Researcher: The target is the P27 family phage terminase small subunit: MEEITKWADLKKSSSYKQKRGKIKNSLLRYLDANNAKKEPFTDMVEQYMTLWDTFNQLGIDIARRGVSVNGTHGLKKNDSVPEQQKTNKQMMSILAYLGMNPENLPPPEGDDDDDTI

The starting design is a 93-residue minibinder: SEAEEYRRMAEEASRRFDPGDEVSVSYFLFIYKYFGRAMAPEDLEEAERALELALEAAEALERNGDASEFVRKKKREVEELLAEVREERRRRQ

Predicted complex (target, then binder):
Amino acid sequence: MEEITKWADLKKSSSYKQKRGKIKNSLLRYLDANNAKKEPFTDMVEQYMTLWDTFNQLGIDIARRGVSVNGTHGLKKNDSVPEQQKTNKQMMSILAYLGMNPENLPPPEGDDDDDTI
Amino acid sequence: SEAEEYRRMAEEASRRFDPGDEVSVSYFLFIYKYFGRAMAPEDLEEAERALELALEAAEALERNGDASEFVRKKKREVEELLAEVREERRRRQ
């Protein structure tokens, strides 16, 4: 599924679902290890995963339209670019609420055995 | 006690609250929902106030276009709890 250009197709893909599940399970294991796999911290994980979906949806739009869109006298930024940056900042804020080190978060394709997420 | 633990967390959520930061508003919503639930056996008036604050947070997220399906689910849970608390208060009056 290397050239998925629509969010609906990406969301349903097995690779996306697998990666999403790895991220969520990594967060839940972190909570479990700290005796925090419970409300409200699990709610924060669900919110993080919602933002993760939004991040990827915006990424699809940026891939389709690029970081600049047509202007007759100058390129204009794709609004999805700053919105994706805002989404990422919100995701980092959730990790801080969970007590995780934002600088040591695993990459989106990272292993579940990494340290804090 | 559970209620006291959630009270401390609710105070933290209030200190970190920023209406321009949807994550802080979501945390506030979740914490005040659970605080209200925990307070209901002990103090129905305080439980109602906590759940009203949670509902206000959920409505703020909706007005800003920040309410995911998960947030809408939590709002419905708040509404159900609030209705139960209000009914119990009426019975005791």

Where do they meet?

Modeller: Binder helix 2 lies across the target's P40, M44, I94 and Y97, with helices 1 and 4 alongside. Bordering this nonpolar patch are the target's acidic E39, D43 and E46 and polar Q47, Q90 and S93. All structures and binding outcomes here are computed predictions, not laboratory measurements.

Researcher: Is it correct to say that the first step, Y6N, outperforms the starting design?

Modeller: No, it is predicted to underperform. Y6 in binder helix 1 only grazes target E39, and the variant has no reliable placement on the target. That faint contact does not explain the decline. The start remains the current lead.

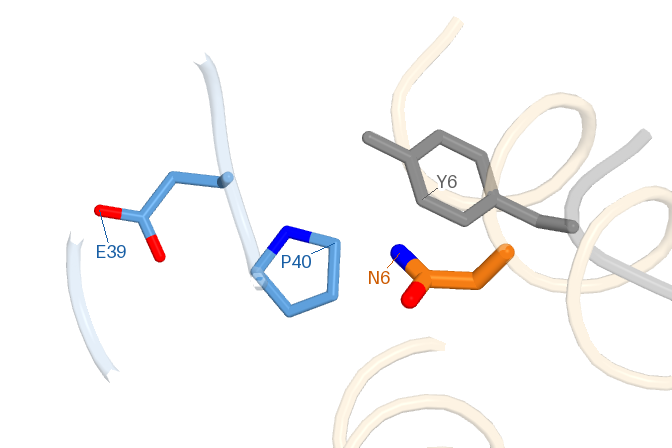
Y6N near target E39 and P40, with the old side chain gray, the new one orange and target residues blue. These views use one predicted model apiece and draw its polar contacts as dashes; the text counts only contacts that most of the models share.

Researcher: Would E5N+R37L be worth keeping?

Modeller: No, predicted binding declines. Binder E5 in helix 1 brushes target K38, while R37 in helix 2 forms a salt bridge with target E39. The variant's pose is uncertain. Leucine cannot make that bridge, but either change could be responsible.

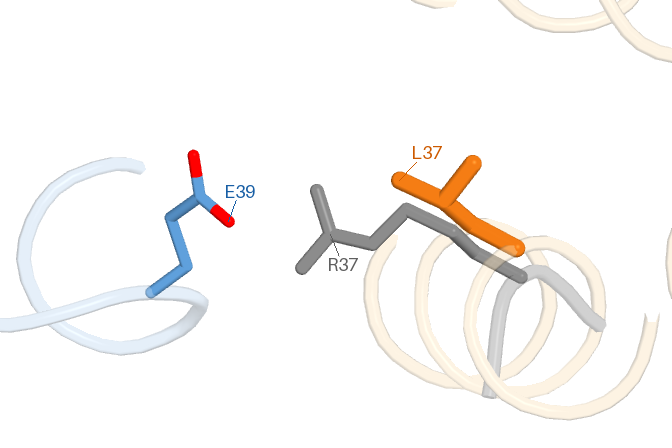
R37L beside target E39.

Researcher: What is the impact of F70P on binding strength?

Modeller: Predicted strength decreases. F70 in binder helix 4 rests against target D43 and E46. No dependable pose emerges with proline, which removes the aromatic ring and may also distort the helix.

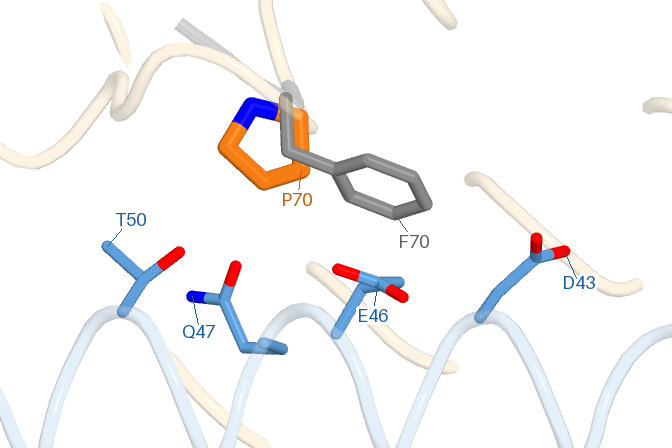
F70P overlaid on the earlier pose, with target D43, E46, Q47 and T50.

Researcher: Is V23S+I31Y enhancing, neutral or detrimental for affinity?

Modeller: Detrimental, by prediction. In binder helix 2, V23 nestles among target Q90, S93, I94 and Y97, and I31 meets target P40. The new contacts are unresolved. Serine offers less nonpolar surface and tyrosine may crowd the site, but their effects cannot be separated.

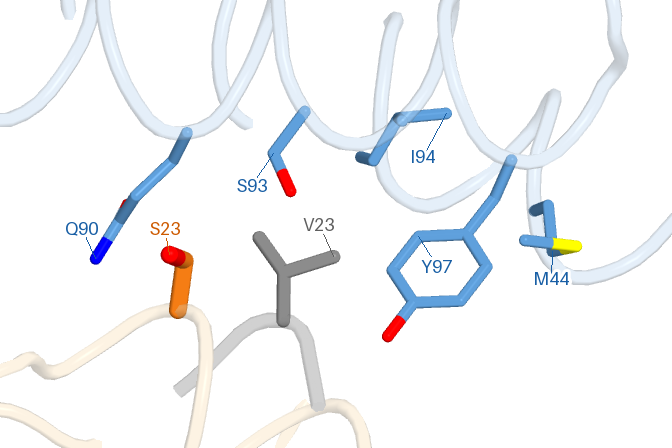
V23S among target M44, Q90, S93, I94 and Y97.

Researcher: Would Y6R+R37E be preferred over the current lead?

Modeller: No, the lead is expected to bind better. Binder Y6 and R37 both lie by target E39, the latter in a salt bridge. Reversing that charge could introduce repulsion, though the variant cannot be placed reliably and Y6R may contribute.

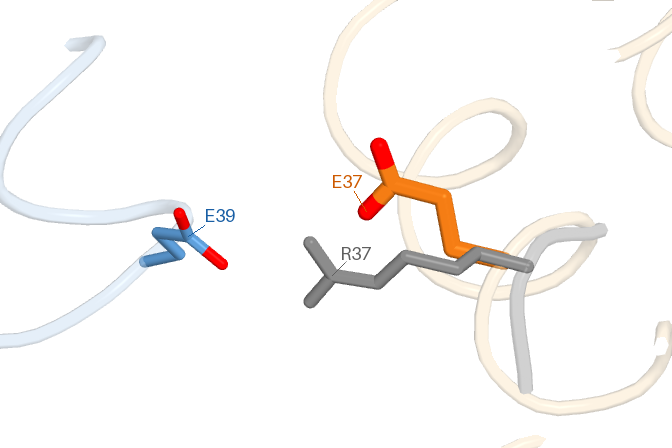
R37E overlaid on the earlier pose, beside target E39.

Researcher: Might I31V bind more poorly?

Modeller: No, it is predicted to bind far better, and becomes the current lead. Both side chains press against target P40, so the contacts alone do not explain the gain. Valine is one carbon smaller and may let binder helix 2 settle more comfortably against the rigid proline ring.

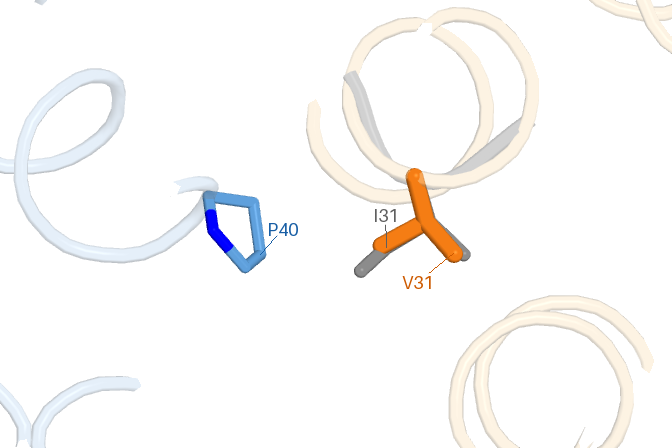
I31V against target P40.

Researcher: Does adding M9Y+F70R outperform this new lead?

Modeller: No, predicted performance is on par, so neither change is kept. In binder helix 1, M9 touches target P40, while tyrosine also reaches F41. R70 trades packing against target D43 and E46 for contact with Q47 and a hydrogen bond to T50. Binder Y6 gains a hydrogen bond to the target's E39 backbone, but binder D66 loses a salt bridge to target K86. These gains and losses may cancel.

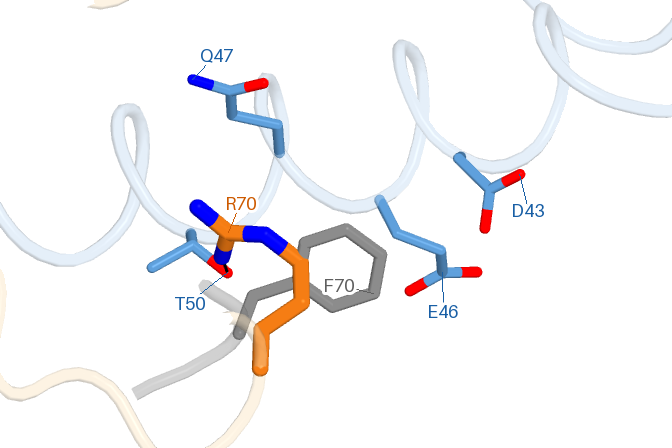
F70R with target D43, E46, Q47 and T50.

Researcher: If D21K+D66E were adopted, would it be worth keeping?

Modeller: No, modelled binding falls sharply. Both sit in binder loops, where D21 skims target S93 and D66 pairs with target K86. With no trustworthy pose, it is unclear whether the charge reversal, the longer acid or both are at fault.

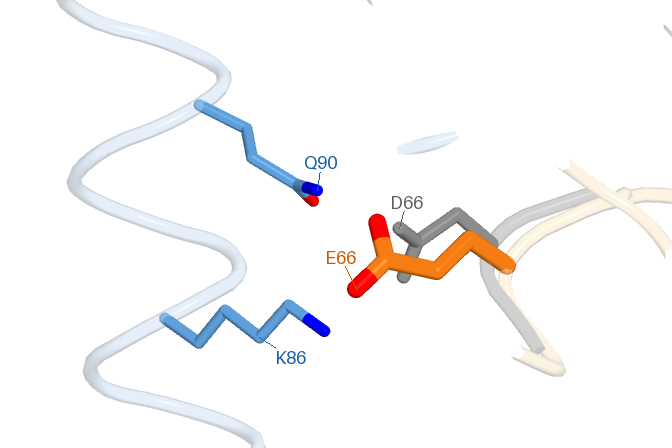
D66E overlaid on the earlier pose, near target K86 and Q90.

Researcher: How does R16W+D21W affect binding strength?

Modeller: It drops steeply in the prediction. R16 in binder helix 1 lies against target Y97, with binder D21 near target S93. The new arrangement is uncertain, but two bulky indole rings may be too much for this edge of the site.

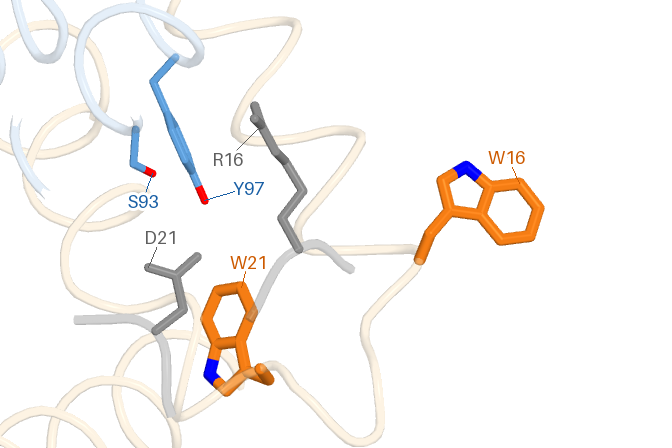
R16W+D21W overlaid on the earlier pose, with target S93 and Y97.

Researcher: How would you classify D21Y+F30Q?

Modeller: Strongly detrimental to predicted affinity. Binder Y21 turns a glancing contact with target S93 into a hydrogen bond and reaches Y97, while binder K73 and K74 gain salt bridges to target E46. However, F30 in helix 2 covers target D43 and M44, and glutamine keeps only D43. Binder V23 also loses target Q90, and binder D66 its salt bridge. Added polar contacts may not repay the lost packing.

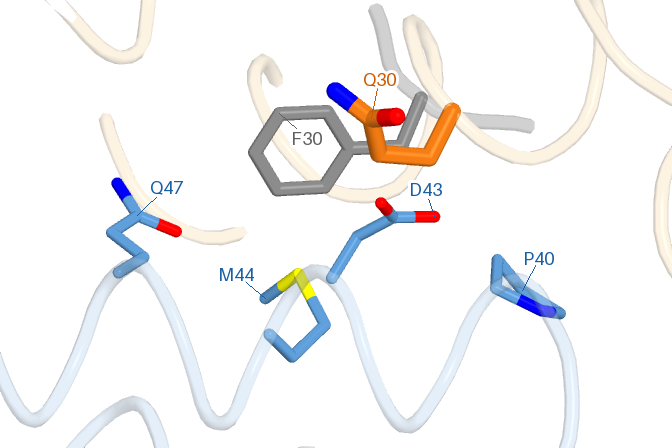
F30Q with target P40, D43, M44 and Q47.

Researcher: Is R16W+V23K preferable to the current lead?

Modeller: No, the lead is predicted to bind far better. Binder R16 and V23 both contact target Y97, and their replacements yield no convincing pose. Burying a lysine charge near target I94 is plausibly costly, though this step does not isolate it.

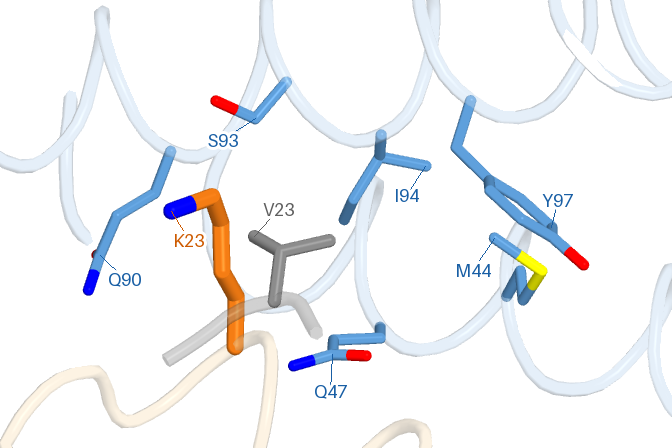
V23K among target M44, Q47, Q90, S93, I94 and Y97.

Researcher: Might V23W alone weaken binding?

Modeller: Yes, much poorer binding is expected. Valine fits between target Q90, S93, I94 and Y97, whereas the tryptophan variant finds no clear placement. Together with the serine and lysine variants, this suggests a recess suited to a small nonpolar side chain.

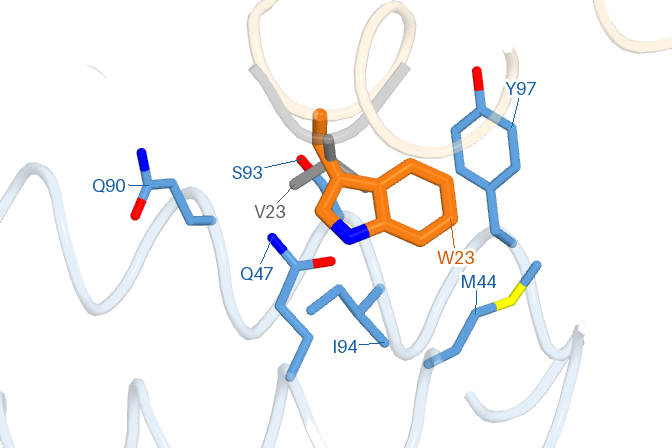
V23W among target M44, Q47, Q90, S93, I94 and Y97.

Researcher: Is it fair to say that E22P+S26K outperforms the current lead?

Modeller: Yes, it is predicted to, and both changes join I31V in the lead. Early in binder helix 2, E22 only brushes target K86 and Q90, while proline sits against Q90. K26 retains serine's hydrogen bond to target Q47 and adds packing with its longer chain. Binder D66 loses its salt bridge, but the closer fit from either change may outweigh that.

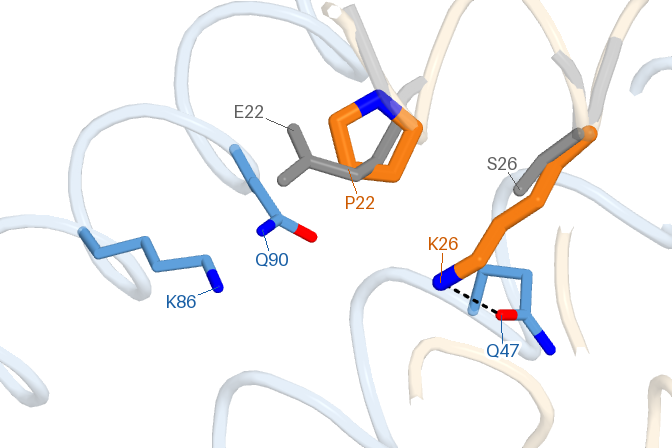
E22P+S26K with target Q47, K86 and Q90.

Researcher: Is S24E worth adopting on top of those?

Modeller: No, predicted binding declines greatly. S24 in binder helix 2 hardly reaches target Y97, whereas glutamate lies against it, and binder S68 gains a hydrogen bond to target Q47. These contacts do not explain the loss, though shielding a carboxylate from water could be costly.

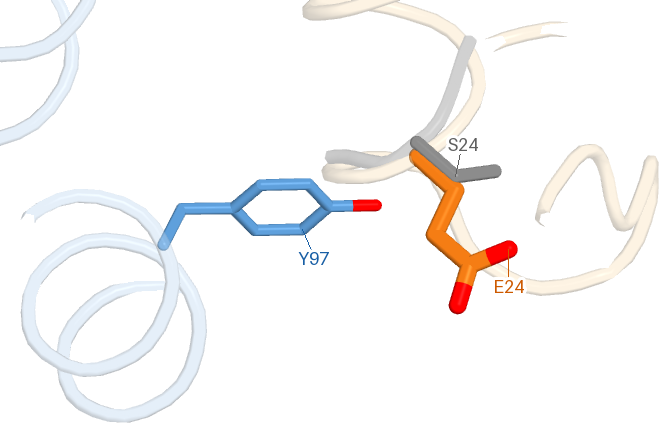
S24E beside target Y97.

Researcher: What does R16E+Y27W do to binding strength?

Modeller: Computed strength decreases sharply. Binder R16 and the helix 2 residue Y27 both lean on target Y97, with Y27 also covering M44. Afterwards, E16 merely grazes target K89 and W27 lies against target Q90 and I94. Both positions let go of Y97, a plausible cause.

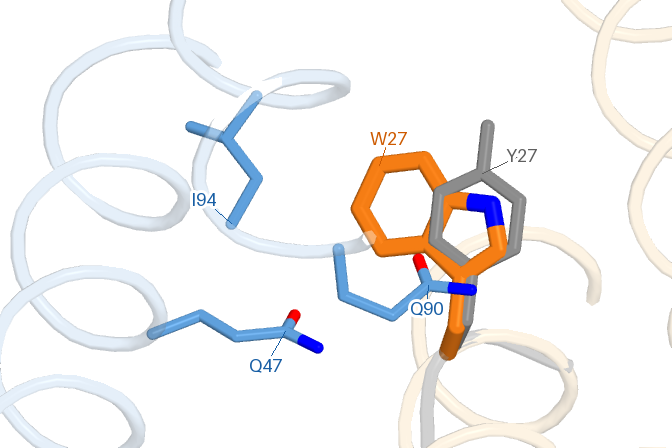
Y27W with target Q47, Q90 and I94, the old binder overlaid on the new pose.

Researcher: Is E42S enhancing, neutral or detrimental?

Modeller: Neutral for predicted affinity, so the current lead stays. Neither glutamate nor serine at this position in binder helix 2 makes a lasting target contact, which probably explains the indifference.

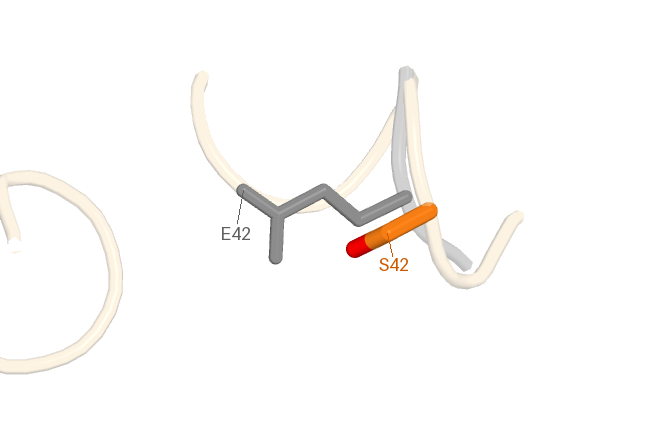
E42S, with no target residue close enough to be drawn.

Researcher: Would K74I be preferred for engaging the target?

Modeller: No, the current lead is modelled to bind better. K74 in binder helix 4 forms a salt bridge with target D43, while isoleucine makes no stable contact. Binder K26 and S68 gain hydrogen bonds to target Q90 and Q47 respectively, and binder M9 loses target F41. The missing charge pair seems the likeliest cause.

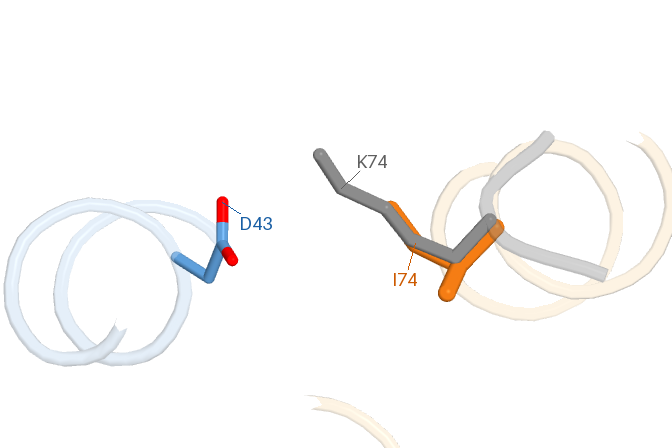
K74I near target D43.

Researcher: Should Y34N+F70H be expected to bind more poorly?

Modeller: No, better binding is predicted, and both changes enter the lead. Y34 in binder helix 2 spans target E39, P40 and D43, hydrogen bonding to D43. The smaller asparagine touches and hydrogen bonds to E39. H70 keeps phenylalanine's packing against target D43 and E46, gives up Q47 and adds a hydrogen bond to D43.

Binder Y27 and F30 now reach target P40, and binder K33 replaces R37 as the salt bridge partner of target E39. Compact polar groups may suit this acidic rim, but neither change can take the credit alone.

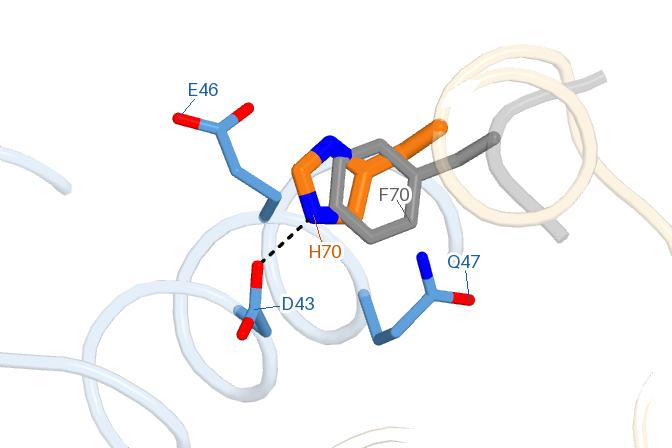
F70H with target D43, E46 and Q47.

Researcher: Does F30Y+H70N outperform that lead?

Modeller: No, it underperforms in the prediction and is set aside. Binder Y30 keeps phenylalanine's contacts with target P40, D43, M44 and Q47, adding a hydrogen bond to Q47. N70 still hydrogen bonds to target D43 but loses histidine's packing there and at E46. The cost could lie in that loss or in burying the new hydroxyl.

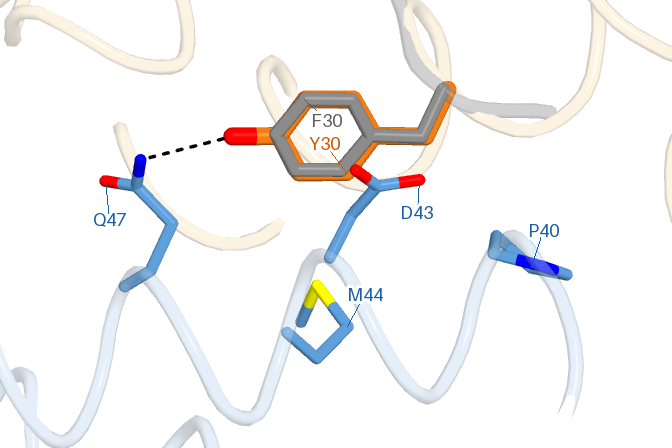
F30Y with target P40, D43, M44 and Q47.

Researcher: Which design ranks best overall?

Modeller: The one carrying E22P+S26K+I31V+Y34N+F70H, which has a confidently modelled interface and is predicted to bind far better than the start: SEAEEYRRMAEEASRRFDPGDPVSVKYFLFVYKNFGRAMAPEDLEEAERALELALEAAEALERNGDASEHVRKKKREVEELLAEVREERRRRQ

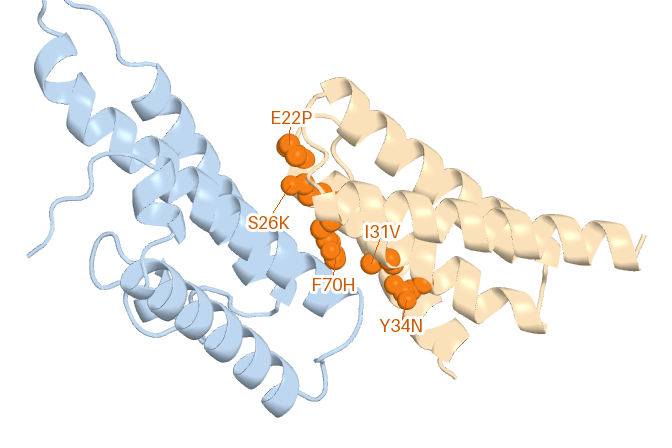
The final complex, with the target pale blue, the binder pale orange and side chains that differ from the start as orange spheres.

Researcher: What does this target want from a binder?

Modeller: The predictions favor a closely fitted nonpolar face on binder helix 2. Small side chains suit V23, by target I94 and Y97, and V31, against target P40. Both preferences rest on single changes. Between them, the binder's aromatic Y27 and F30 cover target P40 and M44, with Y27 and R16 contacting target Y97.

Around that core, they favor side chains that combine packing with hydrogen bonding: binder K26 at target Q47, N34 at target E39 and H70 at target D43. These, like binder P22 against target Q90, are supported only by paired changes. The binder's positive K33 and K74 complement the acidic rim, and its Y6 is best retained.

They disfavor extra bulk at binder position 23, glutamate at 24, proline at 70 and isoleucine in place of K74. Less directly, they argue against polar side chains at 23 or 30, and against giving up packing on target M44 and Y97 for contacts elsewhere.